The target is a DUF4440 domain-containing protein from Lactobacillales, possibly just one domain of it.

Target sequence: MMTIQETSQAIKEAILANDMTAVDYLVADNARFVHMGITFDKASEFEVFNTKKFIYKSIEVAKESVEDYGNTAIIYRKLKLTAVVNGNEVTNPFVVSEVFTRQSGDSWQMVASTYTRIAADFDDYQLL

Starting minibinder: SKKEKEENEELLQYLKDQLAYLSFLMSAFLKMSKKRGEDGKFSPEDKEQLKFAEEEANALEEEIKEVQKKQ

Predicted starting complex, target first:
């Protein structure tokens, strides 16, 4: 039985390994993924990774905050994402939120994530 | 100054990296929108999402132009 943080870590590790089958298990079927204001459903999000034209290389977390509301939890992270996008390696600073709901048996599934770019100086940006 | 030029170059690279990320996402969204749409036409919901993304991309392009003018 995984905690919220263990569930989130497993998703990150699976994405970094491009193992979308492992991600599928931890993400709700009706999940929504927002990237810089663009909303993807689960099938569309998975297709983005399955094309291999978008590959996560590293996720460097500077700060993390977990908000546990009982049956719902949210993890906020200030991070830099290094990814290969159409063969070009780019590094982008984000505030990322991940929303989880408790399932039967005290397990968690992600129901939403949001990547918001940090327009200000990364070091000066205060997460919470 | 030399410091200001270095800061502008870092900002320029940051903006270009953000635009590259957003441009890829727009292309991916466009492809999936065409699969959902009838006869290759966008739904009203998908048109609105694409419009917001285009506005963000335009804003990034304008920021890039402004930083380039300072060089």
């Amino acid at each position: 039985m995984m905690t919220i943080q263990e569930t989130s870590q497993a998703i990150k590790e699976a994405i970094l390994a491009n193992d979308m089958t492992a991600v599928d298990y931890l993400v709700a079927d009706n999940a929504r993924f927002v990237h810089m204001g663009i909303t993807f459903d689960k099938a569309s999000e998975f297709e983005v990774f399955n094309t291999k034209k978008f590959i996560y290389k590293s996720i460097e977390v500077a700060k993390e905050s977990v908000e546990d509301y009982g049956n719902t939890a949210i993890i906020y992270r200030k991070l830099k994402l290094t990814a290969v996008v159409n063969g070009n390696e780019v590094t982008n600073p984000f505030v990322v939120s991940e929303v989880f709901t408790r399932q039967s048996g005290d397990s968690w599934q992600m129901v939403a994530s949001t990547y918001t770019r940090i327009a200000a100086d990364f070091d000066d940006y205060q997460l919470l | 100054s030399k410091k200001e030029k270095e800061e502008n170059e870092e900002l320029l690279q940051y903006l270009k990296d953000q635009l590259a990320y957003l441009s890829f996402l727009m292309s991916a969204f466009l492809k999936m929108s065409k699969k959902r749409g009838e006869d290759g036409k966008f739904s009203p919901e998908d048109k609105e999402q694409l419009k917001f993304a285009e506005e963000e991309a335009n804003a990034l392009e304008e920021e890039i132009k402004e930083v380039q003018k300072k060089q």

All the structures and outcomes here come from computer predictions, and none has been measured in an experiment.

L25E makes the starting design a far poorer predicted binder. Leu25, in the binder's first helix, rests against the target's His35 and Phe40, and with glutamate there the model finds no convincing way to dock the binder. The likely problem is burying a charge against those rings, which costs the carboxylate its water and offers little in return.

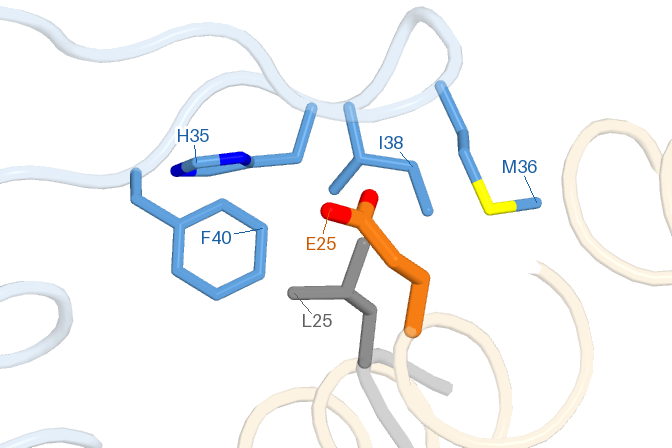
L25E beside the target's His35, Met36, Ile38 and Phe40, with the old side chain gray, the new one orange and target residues blue. Dashes in these pictures mark polar contacts in a single prediction; the text follows the consensus of the predictions, so the two can differ.

With F24E, the modelled interaction is about as strong as before. The binder's Phe24 lies against the target's Val48, Lys53, Phe54, Val85 and Asn86, and glutamate keeps only Phe54, Val85 and Asn86. Perhaps its methylene groups stand in for part of the ring while the charge stays near water. The starting design remains the running best.

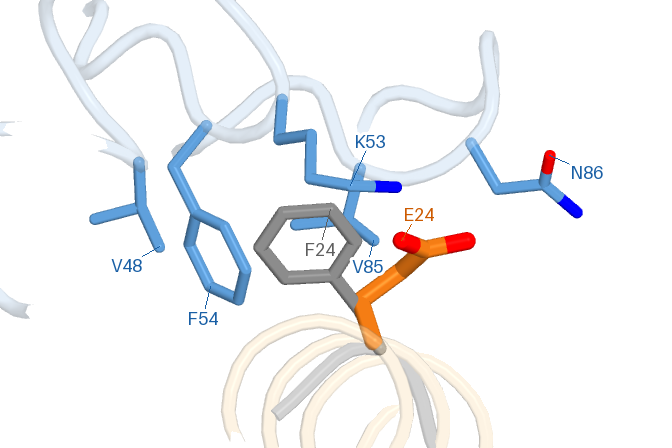
F24E with the target's Val48, Lys53, Phe54, Val85 and Asn86.

L60W, in the second helix, leaves predicted binding essentially unchanged. Leucine touches the target's Arg117, and the larger tryptophan also reaches Met36. However, the salt bridge from the binder's Glu63 to Arg117 disappears, as does the hydrogen bond from its Asp17 to the target's Thr91 backbone, so gains and losses may cancel.

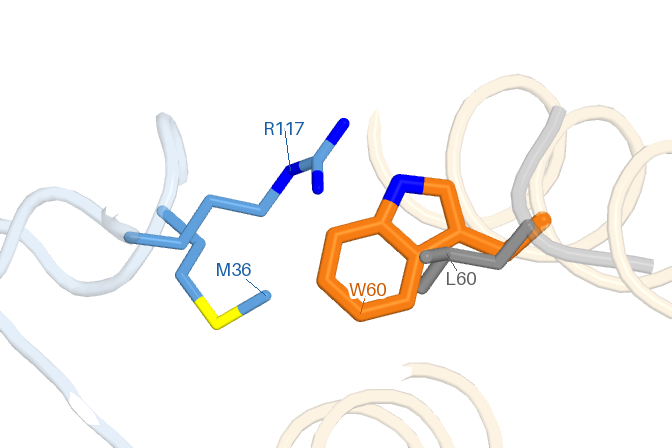
L60W near the target's Met36 and Arg117.

The Y14F variant is neither a better nor a poorer predicted binder. The binder's Tyr14 sits against the target's Pro93 and hydrogen-bonds to the backbone of Ile118 and Ala119. Phenylalanine keeps the proline contact but has no hydroxyl for those bonds, which suggests they add little over bonding to water.

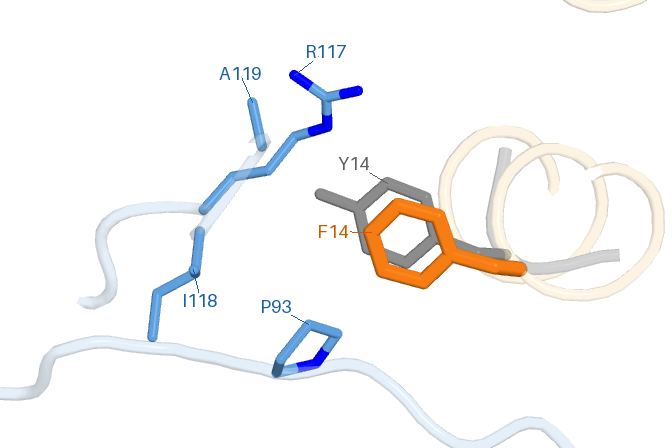
Y14F alongside the target's Pro93, Arg117, Ile118 and Ala119.

With D17I, the modelled interaction gets much weaker. Asp17, in the first helix, touches the target's Val90 and hydrogen-bonds to the backbone of Thr91, while the isoleucine variant has no reliable bound structure. A branched, nonpolar side chain may crowd this strand and leave its backbone without a polar partner. The bond alone is probably not the explanation, since it also vanishes with F24E and L60W at no apparent cost.

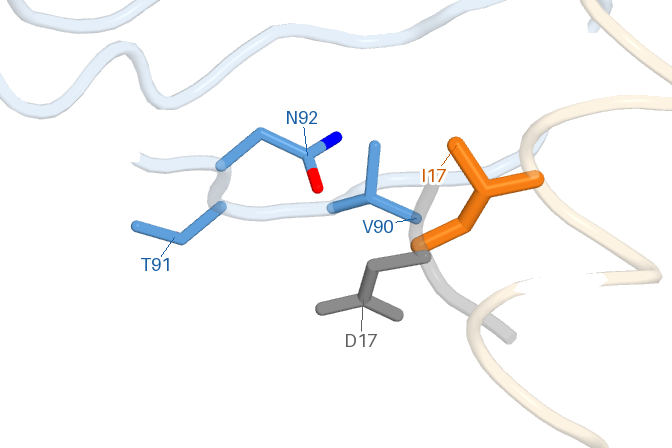
D17I next to the target's Val90, Thr91 and Asn92.

L25F gives a far better predicted binder. Phenylalanine keeps leucine's contacts with the target's His35 and Phe40 and extends to Val48 and Phe54, although the binder's Arg36 loses a hydrogen bond to the target's Ser44. A broad ring appears to fill this largely aromatic hollow more completely, which also fits the poor showing of glutamate here. L25F is carried forward as the running best.

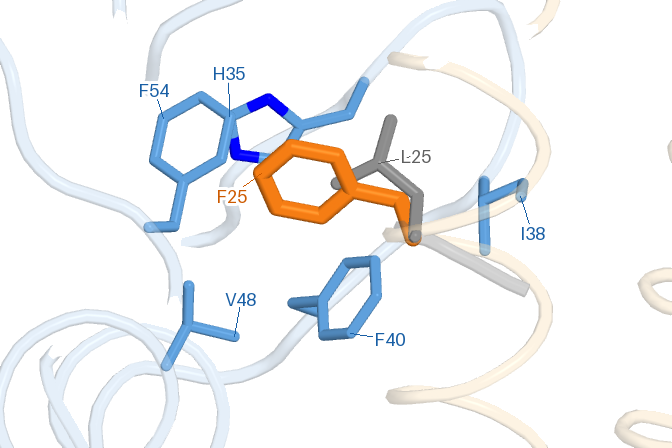
L25F among the target's His35, Ile38, Phe40, Val48 and Phe54.

Adding Q18D to that design makes the modelled interaction weaker. In the running best, the binder's Gln18 lies against the target's Pro93 and Arg117, hydrogen-bonding to the proline's backbone and to the arginine. Aspartate forms a salt bridge with Arg117 but loses Pro93. Its short, charged side chain may pay more for leaving water than the salt bridge returns.

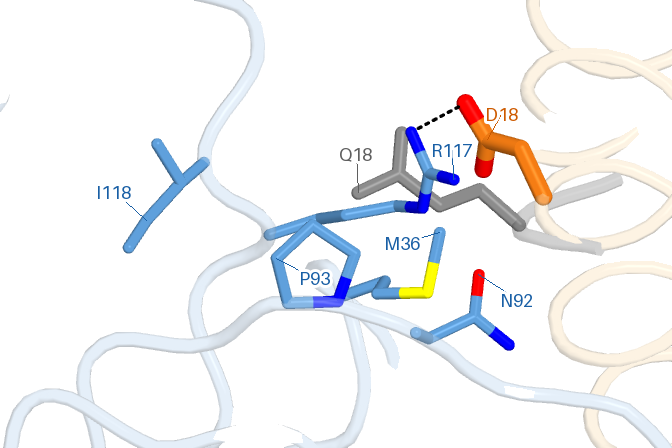
Q18D with the target's Met36, Asn92, Pro93, Arg117 and Ile118.

F29Y makes no real difference to predicted binding. Either ring at this first-helix position rests on the target's Ile38 and Phe40. The added hydroxyl finds no target partner and seems simply to be tolerated.

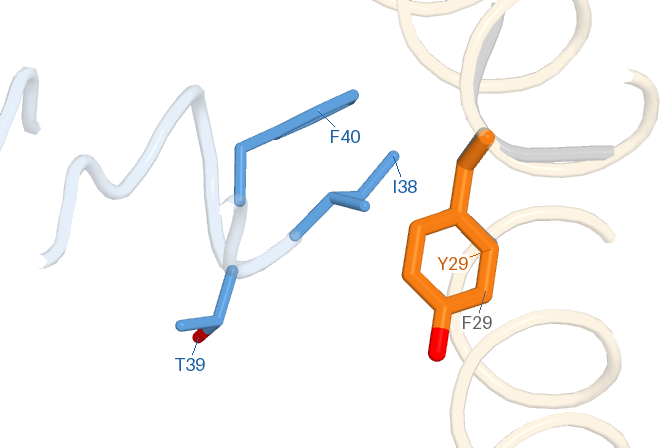
F29Y beside the target's Ile38, Thr39 and Phe40.

The F24P variant is a much poorer predicted binder than the running best. Proline still touches the target's Val48 and Val85 but gives up Lys53, Phe54 and Asn86, and the binder's Tyr14, Asp17 and Gln18 lose contacts too. Since glutamate was tolerated here in the starting design, losing the ring is unlikely to be the whole cause. Proline lacks the backbone NH a helix needs and probably distorts the main binding helix.

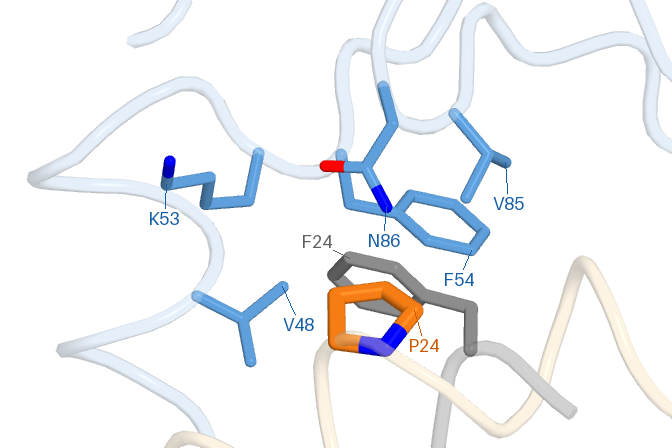
F24P with the target's Val48, Lys53, Phe54, Val85 and Asn86.

Q18A leaves the modelled interaction at about the same strength. Alanine keeps a backbone hydrogen bond to the target's Asn92 and still touches Arg117, but drops glutamine's side-chain hydrogen bonds and its contact with Pro93. Those look dispensable, so the trouble with Q18D more likely comes from what aspartate brings than from what glutamine provided.

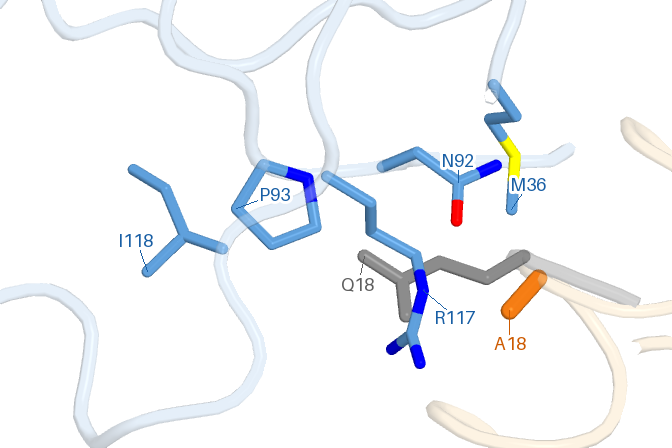
Q18A near the target's Met36, Asn92, Pro93, Arg117 and Ile118.

With K35R, predicted binding holds steady. Lysine and arginine, toward the end of the first helix, both form a salt bridge with the target's Glu47. The swap preserves the charge and a long, flexible reach, so either seems to serve.

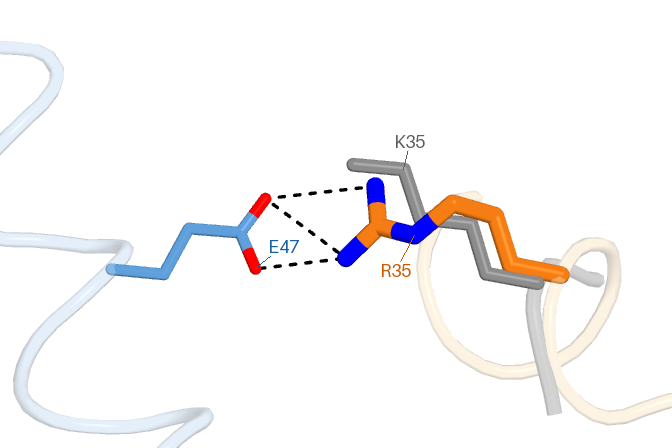
K35R and the target's Glu47.

E63Q yields a predicted binder on a par with the running best. Glu63, in the second helix, pairs with the target's Arg117, whereas neutral glutamine makes no lasting contact with the target. That salt bridge evidently contributes little, as is common where water competes for both charges.

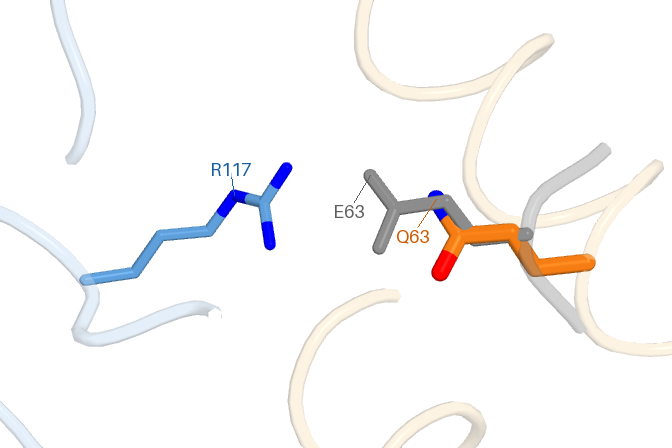
E63Q and the target's Arg117.

The modelled interaction is much the same after M32L. Leucine meets the target's Phe40, Ser44 and Glu47 just as the binder's methionine does. A medium-sized nonpolar side chain seems sufficient at this point on the first helix, with or without sulfur.

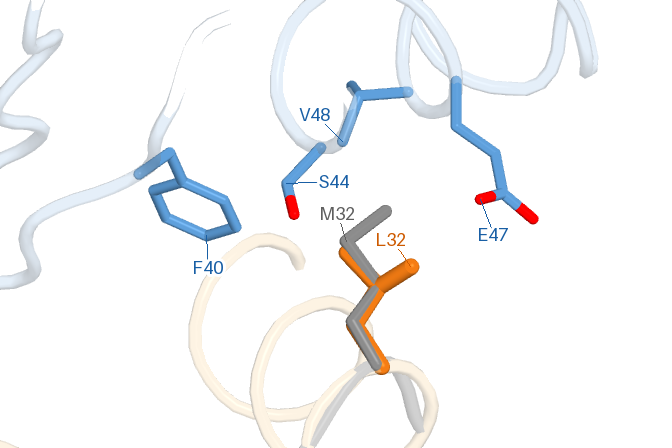
M32L against the target's Phe40, Ser44, Glu47 and Val48.

F24D is a far poorer predicted binder. Phenylalanine's contacts with the target's Val48, Lys53, Phe54, Val85 and Asn86 give way to a complex the model cannot place with confidence. Aspartate is shorter than the tolerated glutamate and less comfortable in a helix, so it may trap its charge against the nonpolar surface. The comparison is imperfect, though, because F24E was tried with leucine at position 25 and this variant has phenylalanine there.

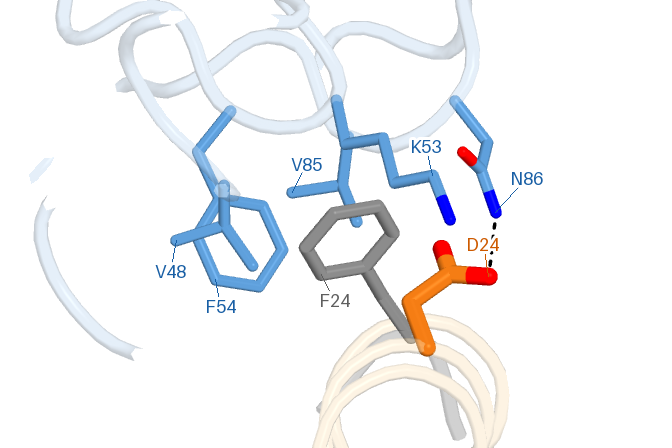
F24D with the target's Val48, Lys53, Phe54, Val85 and Asn86.

L15F has no appreciable effect on predicted binding. The binder's Leu15 only grazes the target's Arg117, and phenylalanine makes no consistent contact at all. The position appears too peripheral for extra bulk to help.

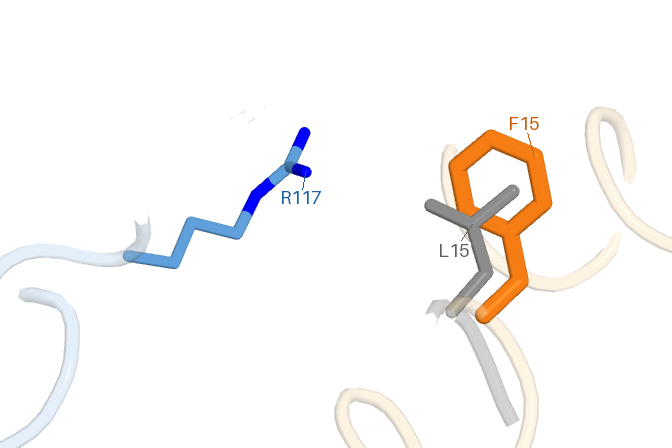
L15F near the target's Arg117.

With A28V, the modelled interaction gets stronger. Ala28, about a helical turn from the binder's Phe25, just brushes the target's Phe40 and Val48, while valine sits firmly against Glu47 and Val48. Its extra methyl groups probably fill a small gap. Nearby, the binder's Phe24 reaches the target's Thr51, and its Lys31 replaces Lys35 as the salt-bridge partner of Glu47. The running best is now L25F+A28V.

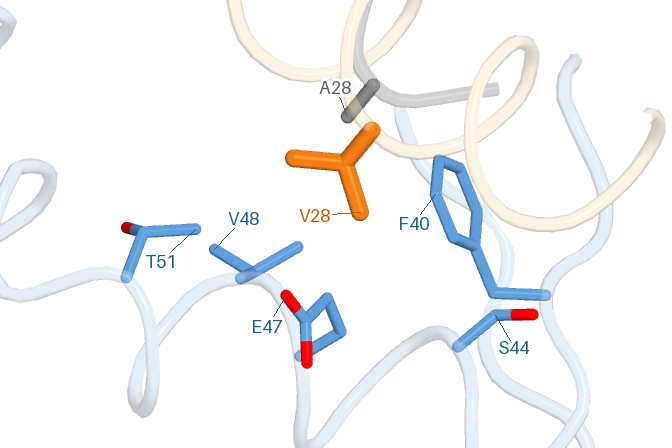
A28V among the target's Phe40, Ser44, Glu47, Val48 and Thr51.

Y21H on this background is an equally good predicted binder, or nearly so. The binder's Tyr21 hydrogen-bonds to the target's His35 and nestles among His35, Met36, Phe54, Asn92 and Phe94. Histidine loses His35 and Asn92 but holds on to Met36, Phe54 and Phe94. A flat ring against these nonpolar residues may be enough, and new hydrogen bonds from the binder's Gln18 and Gln49 could offset the losses.

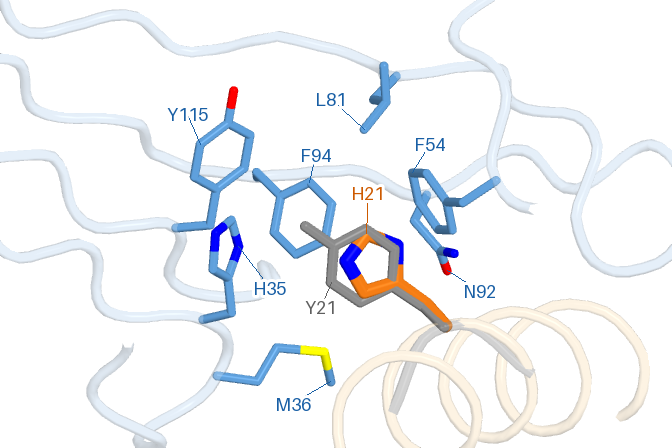
Y21H surrounded by the target's His35, Met36, Phe54, Leu81, Asn92, Phe94 and Tyr115.

F52Q leaves the modelled interaction roughly where it was. Phe52, in the second helix, lies over the target's loop residue Gly37, and glutamine has no stable contact there. Some first-helix contacts rearrange, but covering this glycine seems to matter little.

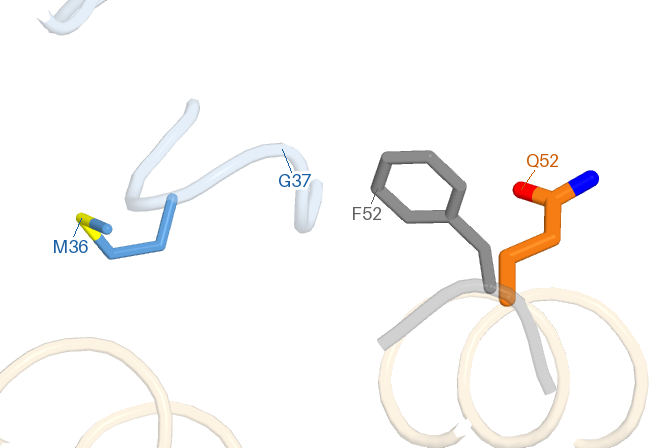
F52Q beside the target's Met36 and Gly37.

Y14A brings no clear change in predicted binding. In the running best, Tyr14 touches the target's Pro93 and hydrogen-bonds to Arg117 and the Ile118 backbone. Alanine is left with only a bond from its own backbone to Arg117. Together with Y14F, this suggests that neither the hydroxyl nor the ring is needed.

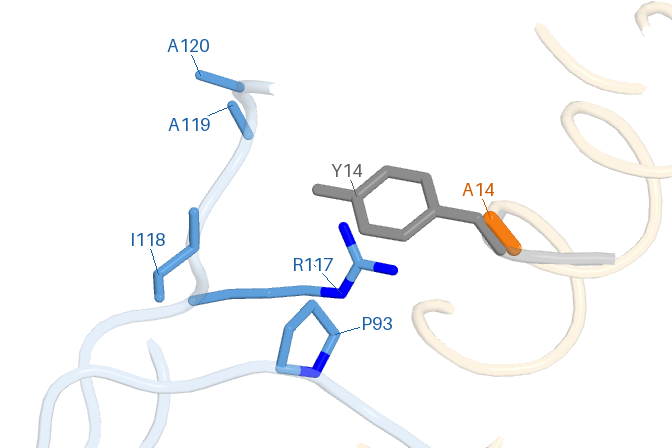
Y14A alongside the target's Pro93, Arg117, Ile118, Ala119 and Ala120.

The best design overall is L25F+A28V, a far better predicted binder than the starting design, with a confidently modelled interface.

Final sequence: SKKEKEENEELLQYLKDQLAYLSFFMSVFLKMSKKRGEDGKFSPEDKEQLKFAEEEANALEEEIKEVQKKQ

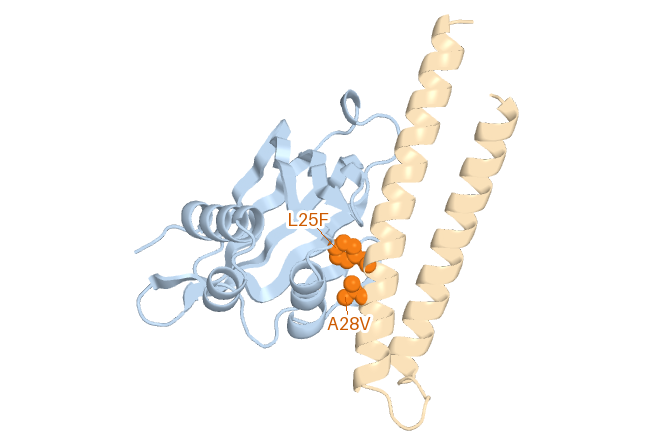
The whole final complex, with the target pale blue, the binder pale orange and the side chains changed from the start as orange spheres.

For this target, the predictions favor close nonpolar packing from the middle of the binder's first helix. They prefer phenylalanine at position 25, filling the space among the target's His35, Phe40, Val48 and Phe54, and valine at 28 against Glu47 and Val48. Phenylalanine at 24 covers a broad neighboring patch, although glutamate is tolerated in the starting design. Around this core, tyrosine or histidine suits 21, phenylalanine or tyrosine suits 29, and methionine or leucine suits 32. Aspartate is worth keeping at 17, beside the target's Val90 and Thr91, though only isoleucine was tried in its place.

The predictions argue against glutamate at binder position 25, aspartate or proline at 24, isoleucine at 17, and aspartate at 18, where glutamine or alanine will do. The swaps tried at 14, 15, 35, 52, 60 and 63 make little difference. Filling the hydrophobic core of the interface while keeping the helix intact is expected to help more than adding hydrogen bonds or salt bridges around its edge.